The target is a TIGR02453 family protein from Flavobacteriaceae.

Target sequence: MAGGFFEPNKEDLFRIRKEFEIDASEIRKILNEKEFKKTFGNLLQTNAVKSAPKGFDKDHENIDLIKLKSFVVKRSYTNEEVLSEDFAETLVQHYKQLRLFFDYMSSVLTTDLNGVSLLDDL

Starting binder: SEIKEDFFKIENHDVYIKIKKEVADGYLGLKIYIGGRYFAPLNKIINGISSEELDRIIDRILKELEKEYNAKVKLISREIYEKYEEYVKSR

The predicted pose of the binder on its target:
């Protein structure tokens, strides 16, 4: 199972990076939650910029998150796990954990930097 | 190889499901997409089960989603799913 934001567009990536520059406490809470971390481990690091993206401080306390170009977690299943009688329950529980991460990121992308909804006309 | 795609919606929720099953010589493949923003591909399933056993695994997953949402999972057309997918991708 893999989920997240594989290639956010330029505007979305900037909004995500600004959020983490201002306040990364909620994303760190989600990623470090016991069951989430046991299931998914850490964010994939394969697509990070070398130092800092343009407009961001390389020495910022959250540079580890700001330098990423994708925000993805992954869990691989063995064939034995897929064939187990509890696989369906396990998969849905992992999906539920993944939803918390995804709902946070979606919240970031649907609000401005002051937390005001971009979807107010609904 | 033979590829089958089935599409579902969870009643009373804005949650759409795509199930992609591949039947190939030497393996079965399964990919499951839930909510359009979650790409949860499953790996190839190597020899050891039939296509019918895989269908039963899929059915159990759909039933488990019904339990999670307390709602029925209903088959929908590809056209309906694709309209949803375009909406999600435009955000």
């Amino acid at each position: 199972m893999a989920g997240g934001f594989f290639e956010p567009n330029k505007e979305d990536l900037f909004r995500i990076r600004k959020e983490f520059e201002i306040d990364a406490s909620e994303i760190r809470k989600i990623l470090n939650e016991k069951e989430f971390k046991k299931t998914f481990g850490n964010l994939l690091q394969t697509n990070a910029v070398k130092s800092a993206p343009k407009g961001f401080d390389k020495d910022h306390e959250n540079i580890d998150l700001i330098k990423l170009k994708s925000f993805v977690v992954k869990r691989s299943y063995t064939n034995e796990e897929v064939l187990s009688e509890d696989f369906a329950e396990t998969l849905v529980q992992h999906y539920k954990q993944l939803r918390l991460f995804f709902d946070y990121m979606s919240s970031v992308l649907t609000t401005d930097l002051n937390g005001v909804s971009l979807l107010d006309d609904l | 190889s033979e590829i089958k795609e089935d599409f579902f919606k969870i009643e009373n929720h804005d949650v759409y499901i795509k199930i992609k099953k591949e039947v190939a010589d030497g393996y079965l493949g399964l990919k499951i997409y839930i909510g359009g923003r979650y790409f949860a591909p499953l790996n190839k399933i190597i020899n050891g089960i039939s296509s019918e056993e895989l269908d039963r695994i899929i059915d159990r997953i759909l039933k488990e989603l019904e339990k999670e949402y307390n709602a029925k999972v209903k088959l929908i057309s590809r056209e309906i799913y694709e309209k949803y997918e375009e909406y999600v991708k435009s955000r």

All complexes described here are computer models, and the binding outcomes drawn from them are predictions, not measurements.

## Step 1: R37Y, L42V, I45Y, R60I

The binder's R37 rests on target F102, and its R60 hydrogen-bonds to the backbone of target E85. Binder L42 and I45 make little contact. What comes of editing all four?

The variant is expected to be a weaker binder and is dropped. Y37 reaches target R99 and D103, but I60 cannot keep the hydrogen bond, and the binder's helix loses packing on target V92. Those losses may outweigh the gains.

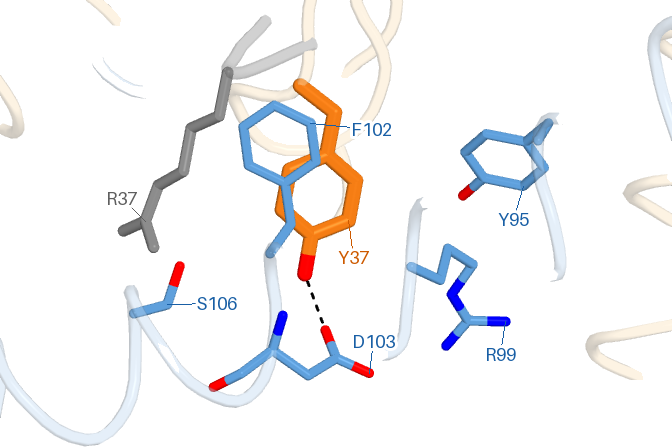
R37Y near target R99, F102 and D103, with the old side chain gray, the new one orange and target residues blue. Dashes in these pictures mark polar contacts in a single prediction; some don't hold up in repeat predictions, and the text doesn't count them.

## Step 2: R60E, E68K

Binder R60 lies against target E85, while binder E68 forms a salt bridge with target K96. What if both charges are reversed?

A much weaker binder is predicted, so the starting design stays. The model finds no reliable placement for the variant. Each edit would put like charges together, a plausible cause.

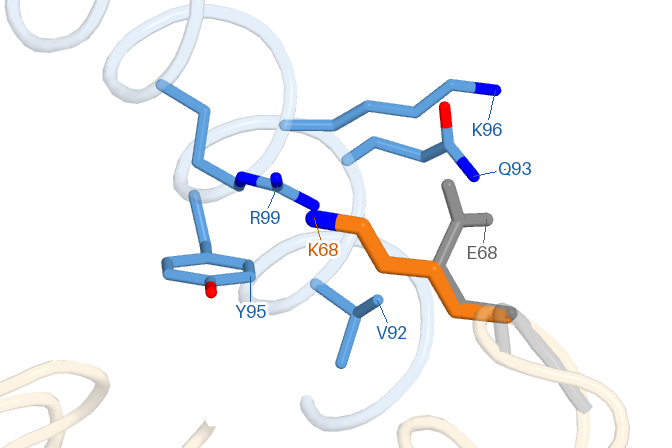
E68K laid onto the earlier pose, near target V92, K96 and R99.

## Step 3: N43L, I45V, L65A, Y69W

Binder L65 packs on target V92, and binder Y69 hydrogen-bonds to target Y95 and R99. The binder's N43 and I45 are hardly involved. How does this combination fare?

It is expected to bind more weakly and is set aside. The binder shifts, A65 and W69 only graze the target, and R37 loses its packing on target F102. Looser packing is the likely cost.

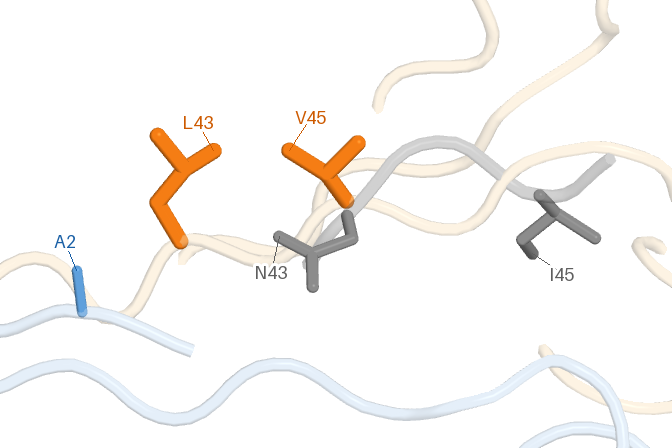
N43L and I45V near target A2, with the old binder laid onto the new pose.

## Step 4: D59N, Y69F

Binder D59 has no steady contact, while Y69 packs on and hydrogen-bonds to target Y95 and R99. What follows from removing a charge and a hydroxyl?

The result is expected to be a stronger binder and becomes the best design so far. F69 only brushes target R99, but the binder repositions, and its K44 now hydrogen-bonds to target N79 and the Y77 backbone. That new attachment may explain the gain, though neither edit can be credited alone.

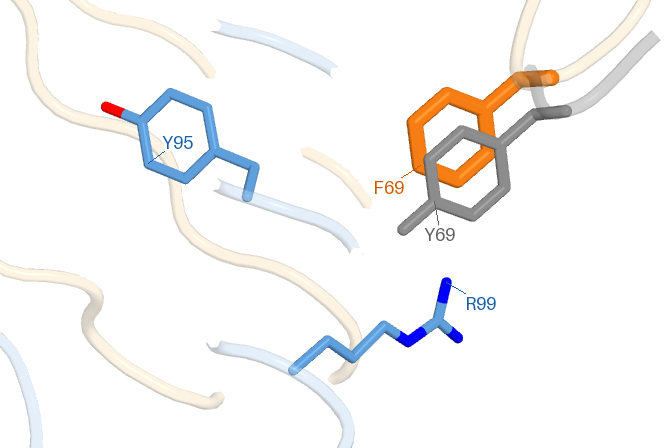
Y69F beside target Y95 and R99.

## Step 5: R37M, R60L, E64M, E68D

Binder R37 and R60 now touch the target only lightly. Binder E64 lies on target A88, E89 and V92, and E68 pairs with target K96. What do three hydrophobic replacements and a shorter acid do?

Predicted binding is far weaker, and the edits are discarded. M37 nestles among target F5, L98 and F102, and D68 pairs with target R99. However, the pose shifts, and binder L42 and K44 lose packing around target Y77 to V82, perhaps too high a price.

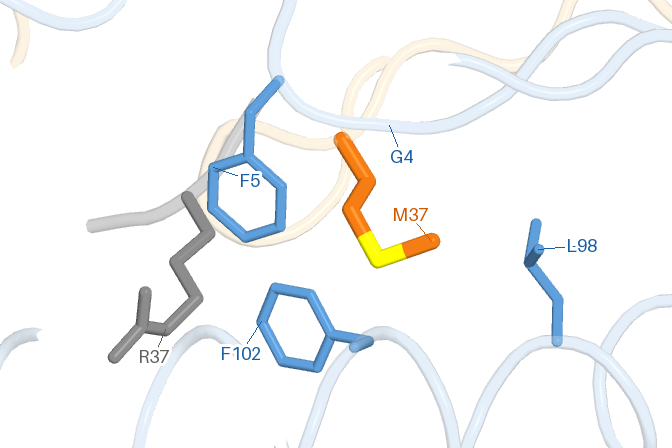
R37M among target G4, F5, L98 and F102, with the old binder laid onto the new pose.

## Step 6: K4I, I34Q

Binder K4 makes no lasting contact, and I34 just skims target R99. Does swapping polar and nonpolar character at these sites matter?

The variant is expected to bind about as well as the best design so far, which stays. Q34 adds a hydrogen bond to target Y95, with no evident net benefit.

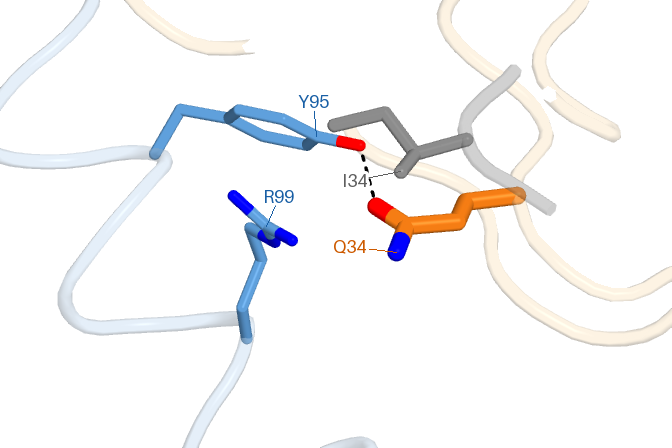
I34Q beside target Y95 and R99.

## Step 7: L30F, I61A

Binder L30 grazes target L91 and Y95, while I61 packs on target A88 and L91. What happens when the first grows and the second shrinks?

This pair is expected to make a much weaker binder and is not kept. F30 finds no steady partner, and A61 scarcely reaches the target. Alanine probably leaves a hydrophobic gap, though F30 may share the blame.

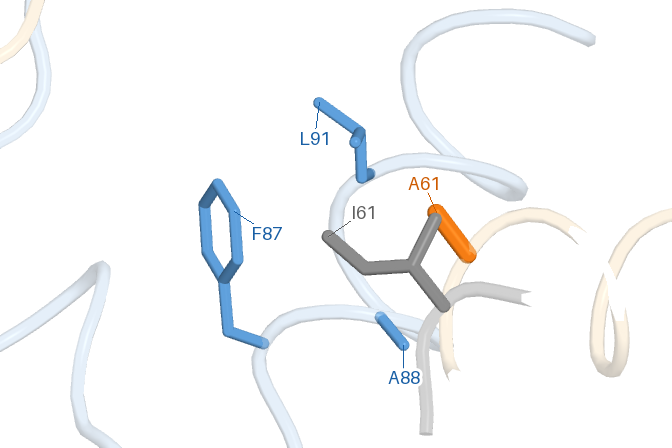
I61A facing target F87, A88 and L91.

## Step 8: L30F, I32T, R60K, E64W

Binder I32 packs on target Y95, and E64 sits close to the like charge of target E89. Binder L30 and R60 make glancing contacts. How does a set that includes tryptophan perform?

The prediction is a weaker binder, so nothing carries forward. W64 covers target V92, Y95 and K96, and K60 pairs with target E89. Yet T32 leaves Y95, and binder I61, L65 and E68 lose packing, suggesting that the bulky ring displaces its neighbours.

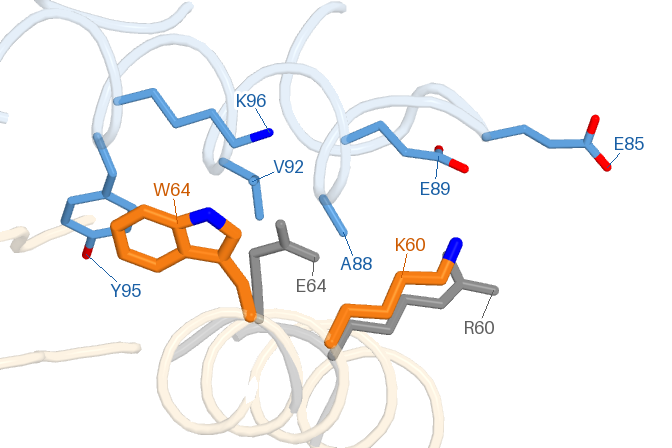
E64W and R60K near target E89, V92, Y95 and K96, with the old binder laid onto the new pose.

## Step 9: I34Q, P41E

Binder I34 lightly touches target R99, and P41, in the binder's fourth strand, lightly touches target M1. What does making both polar achieve?

A far stronger binder is expected, and it becomes the best design so far. Q34 hydrogen-bonds to target Y95 and D103. Binder E41 and F39 form backbone hydrogen bonds with target A2 and G4, pairing the strand with the target's N-terminus.

Proline lacks a backbone NH, so removing it plausibly permits this pairing. Since I34Q brought no gain alongside K4I, P41E is the likelier driver, though the two may cooperate.

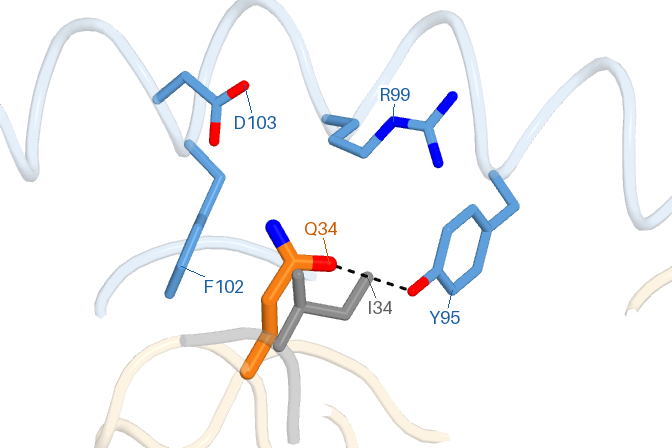
I34Q among target Y95, R99, F102 and D103, with the old binder laid onto the new pose.

## Step 10: R37Q, F39I, A40I, E41D

Binder R37 now forms a salt bridge with target D12, and F39 packs on target Y95, L98, R99 and F102. Binder A40 skims the target's N-terminus, where E41 bonds to A2. What does reworking this strand do?

The variant is expected to be a much weaker binder and is dropped. D41 keeps its backbone bond and I40 gains packing, but Q37 loses the salt bridge, while I39 loses both its packing and its bond to target G4. These losses probably dominate.

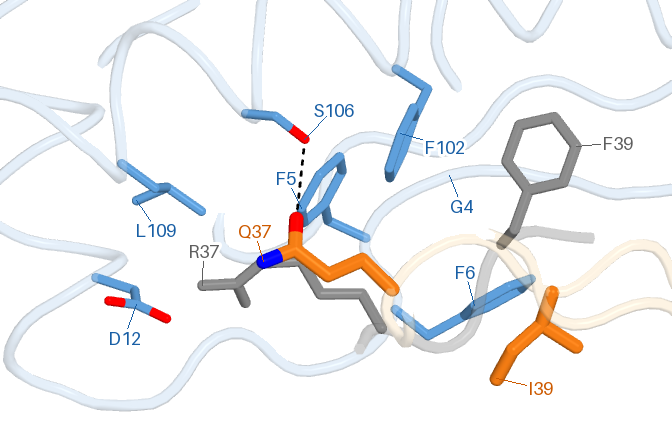
F39I and R37Q near target G4, F5, D12 and F102.

## Step 11: Y38R, E64A

Binder Y38 packs on target F6, and E64 still neighbours the acidic target E89. What if one site gains a charge and the other loses one?

Expected binding weakens, leaving the best design so far unchanged. R38 still touches target F6, and A64 keeps target A88 and V92, so the contacts offer little explanation. An aromatic ring may simply suit F6 better.

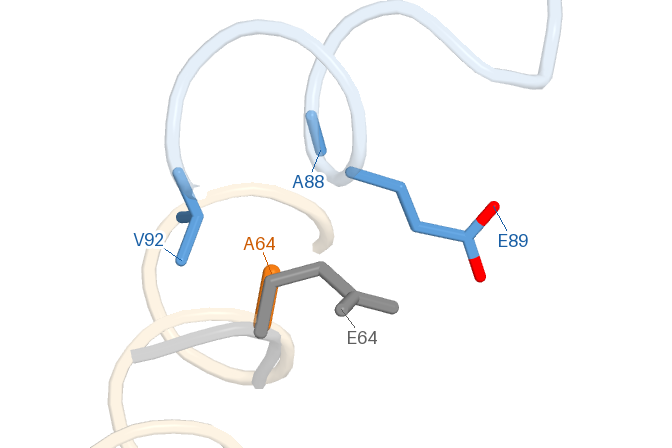
E64A beside target A88, E89 and V92.

## Step 12: I49V, R60I

Binder I49 brushes target L83, and R60 brushes target S84, E85 and A88. How much do such light contacts count?

The model predicts a far weaker binder, and both edits are left behind. I60 packs on target A88, but binder K44 and I46 lose packing on target N79, and Q34 on target R99. These indirect changes may contribute, although they do not clearly explain so large a drop.

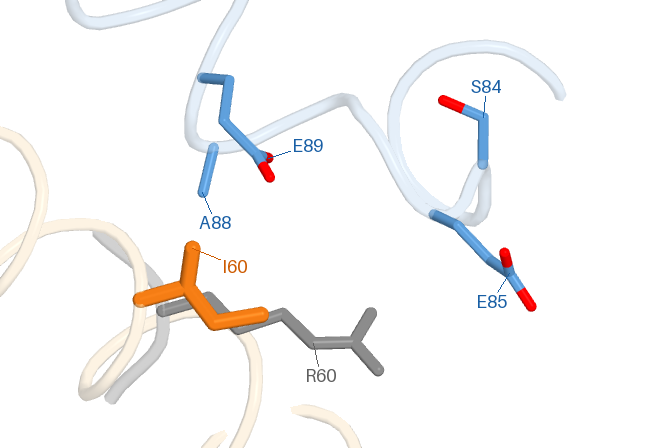
R60I near target S84, E85, A88 and E89.

## Step 13: F39L, E64A

Binder F39 sits among target Y95, L98, R99 and F102, and E64 lies on target A88, E89 and V92. What comes of smaller side chains at both?

No real change in binding strength is expected, and the edits are not adopted. L39 keeps the backbone bond to target G4 and packs on Y95 and F102, so leucine appears an adequate substitute. E64A's presence here also points to Y38R as the problem in step 11.

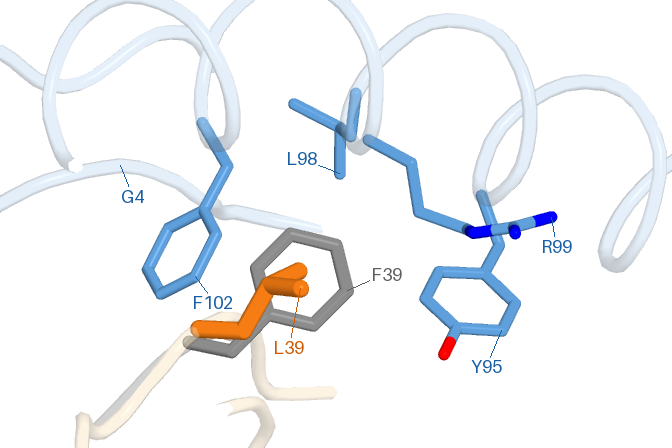
F39L among target G4, Y95, L98, R99 and F102.

## Step 14: E64T, R91Q

Binder E64 faces the like charge of target E89, and the binder's R91 just reaches target N9. Does neutralizing both make a difference?

The variant is expected to be neither a stronger nor a weaker binder, so it is passed over. T64 touches the same residues as the glutamate, suggesting that the repulsion costs little.

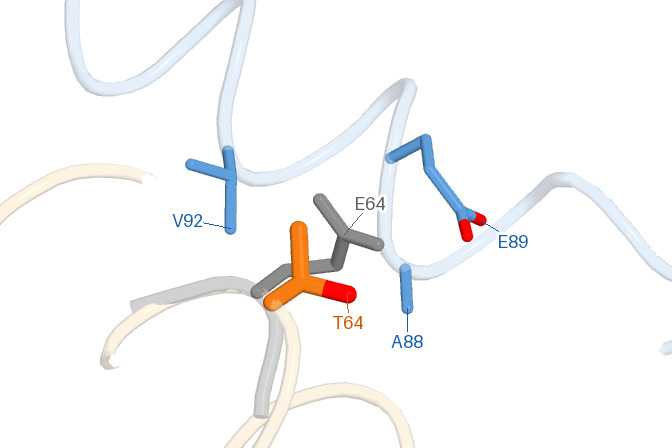
E64T against target A88, E89 and V92.

## Step 15: Q34L, F39S, E68R, F69D

Binder Q34 hydrogen-bonds to target Y95 and D103, and both F39 and F69 pack on Y95. Binder E68 pairs with target K96 and R99. What follows from changing the chemistry of all four?

Binding is predicted to be much weaker, and the set is discarded. D69 takes over the salt bridges and R68 pairs with target E89. But L34 cannot make the side-chain hydrogen bonds, and S39 keeps only its backbone bond. New charge pairs apparently cannot make up for these losses.

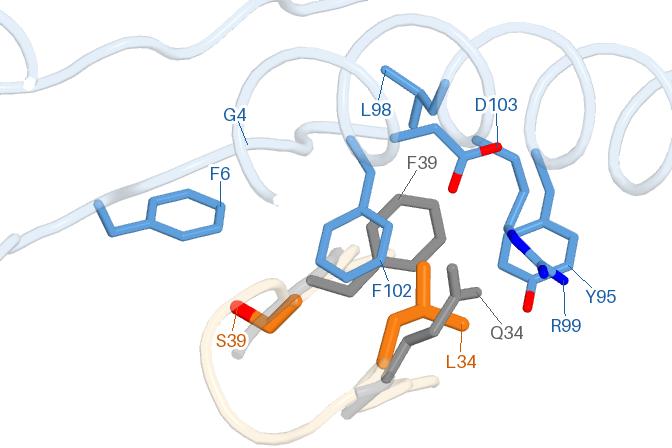
F39S and Q34L near target Y95, L98, F102 and D103.

## Step 16: R37G, I46R, E64N, E68Q

Binder R37 and E68 both form salt bridges, I46 packs on target N79, V82 and L83, and E64 lies over target V92. How does the design respond to these replacements?

It is expected to be a far weaker binder, so none is kept. N64 retains its contacts, but the salt bridges vanish, R46 finds no partner, and the backbone bonds to target A2 and G4 disappear. Glycine's flexibility may help loosen that strand.

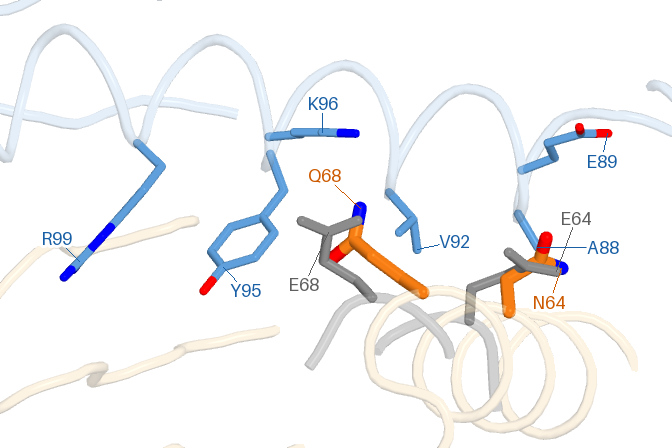
E68Q and E64N near target E89, V92, K96 and R99.

## Step 17: E2K, Y38F, I45N, E68Y

Binder E68 packs on target V92 and pairs with K96 and R99, while Y38 rests on target F6. The binder's E2 and I45 have little or no contact. What happens when these edits trade salt bridges for a ring?

This variant is expected to be a stronger binder and becomes the best design so far. Y68 spreads across target V92, Y95, K96 and R99 and hydrogen-bonds to R99. F38 stays on F6, while K2 and N45 add no new contact. Tyrosine's broad packing is the likeliest reason, though it is not tested alone.

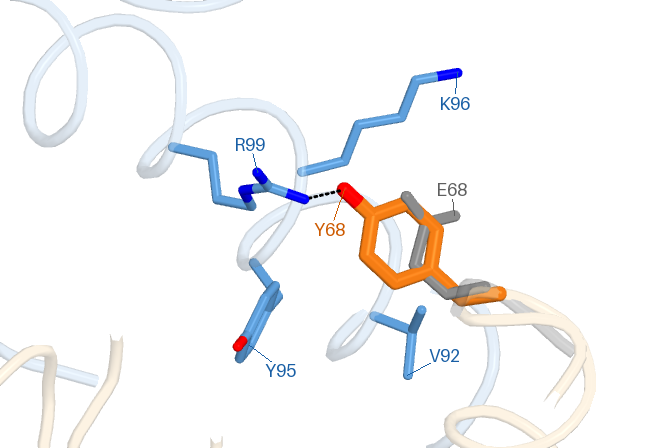
E68Y against target V92, Y95, K96 and R99.

## Step 18: R37Y, F39K, E64S, Y68E

Binder R37 pairs with target D12, F39 and Y68 both pack on target Y95 and R99, and E64 covers target A88, E89 and V92. Where does rearranging rings and charges lead?

A weaker binder is expected, and the edits are dropped. E68 pairs with target R99, but Y37 loses the salt bridge, K39 leaves the hydrophobic patch, and S64 packs only on V92. Any of these could contribute.

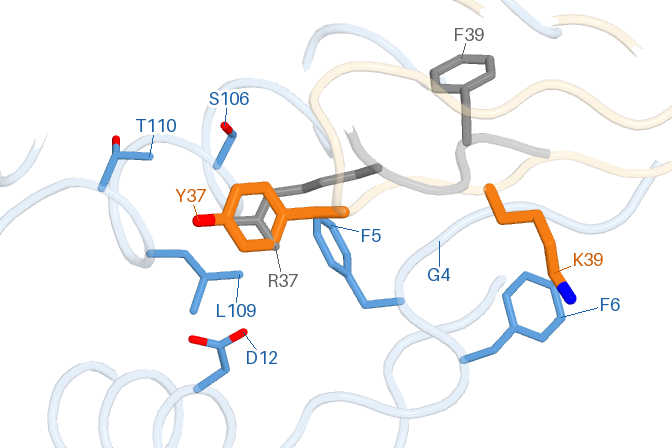
F39K and R37Y near target G4, F5, F6, D12 and L109.

## What this target wants

The overall best design comes from step 17 and is expected to be a far stronger binder than the starting one, with a confidently modelled interface. It carries E2K, I34Q, Y38F, P41E, I45N, D59N, E68Y and Y69F.

Final binder: SKIKEDFFKIENHDVYIKIKKEVADGYLGLKIYQGGRFFAELNKNINGISSEELDRIINRILKELEKYFNAKVKLISREIYEKYEEYVKSR

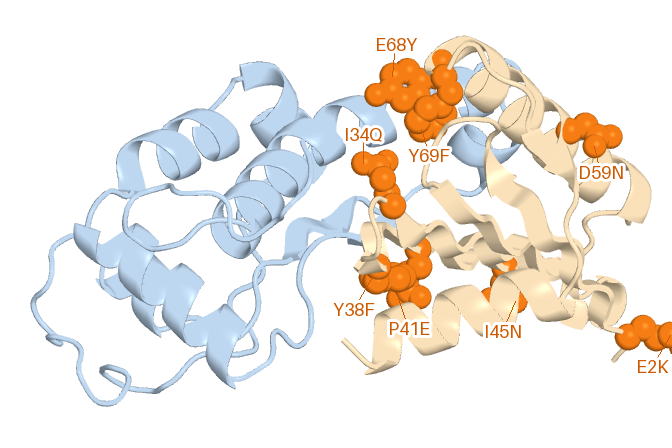
The final complex, with the target pale blue, the binder pale orange and side chains that differ from the start as orange spheres.

The predictions favor a binder strand that pairs with target A2 and G4 through the backbone at positions 41 and 39. Along it, they favor arginine at 37 for target D12, an aromatic ring at 38 for target F6, and phenylalanine or leucine at 39 for target Y95 and F102. Binder Q34 adds a hydrogen bond to Y95, while K44 and I46 hold the region around target N79 and V82.

On the binder's helix, the models favor substantial hydrophobic residues at 61 and 65 against target A88, L91 and V92, with tyrosine at 68 and phenylalanine at 69 near target Y95. Arginine is the safest choice at 60, since every variant replacing it is predicted to be weaker, though always alongside other edits. Position 64 appears to tolerate alanine or threonine.

The predictions argue against proline at binder position 41, polar residues at 39, positive charge at 68 beside target K96 and R99, and new contacts that come at the expense of established packing.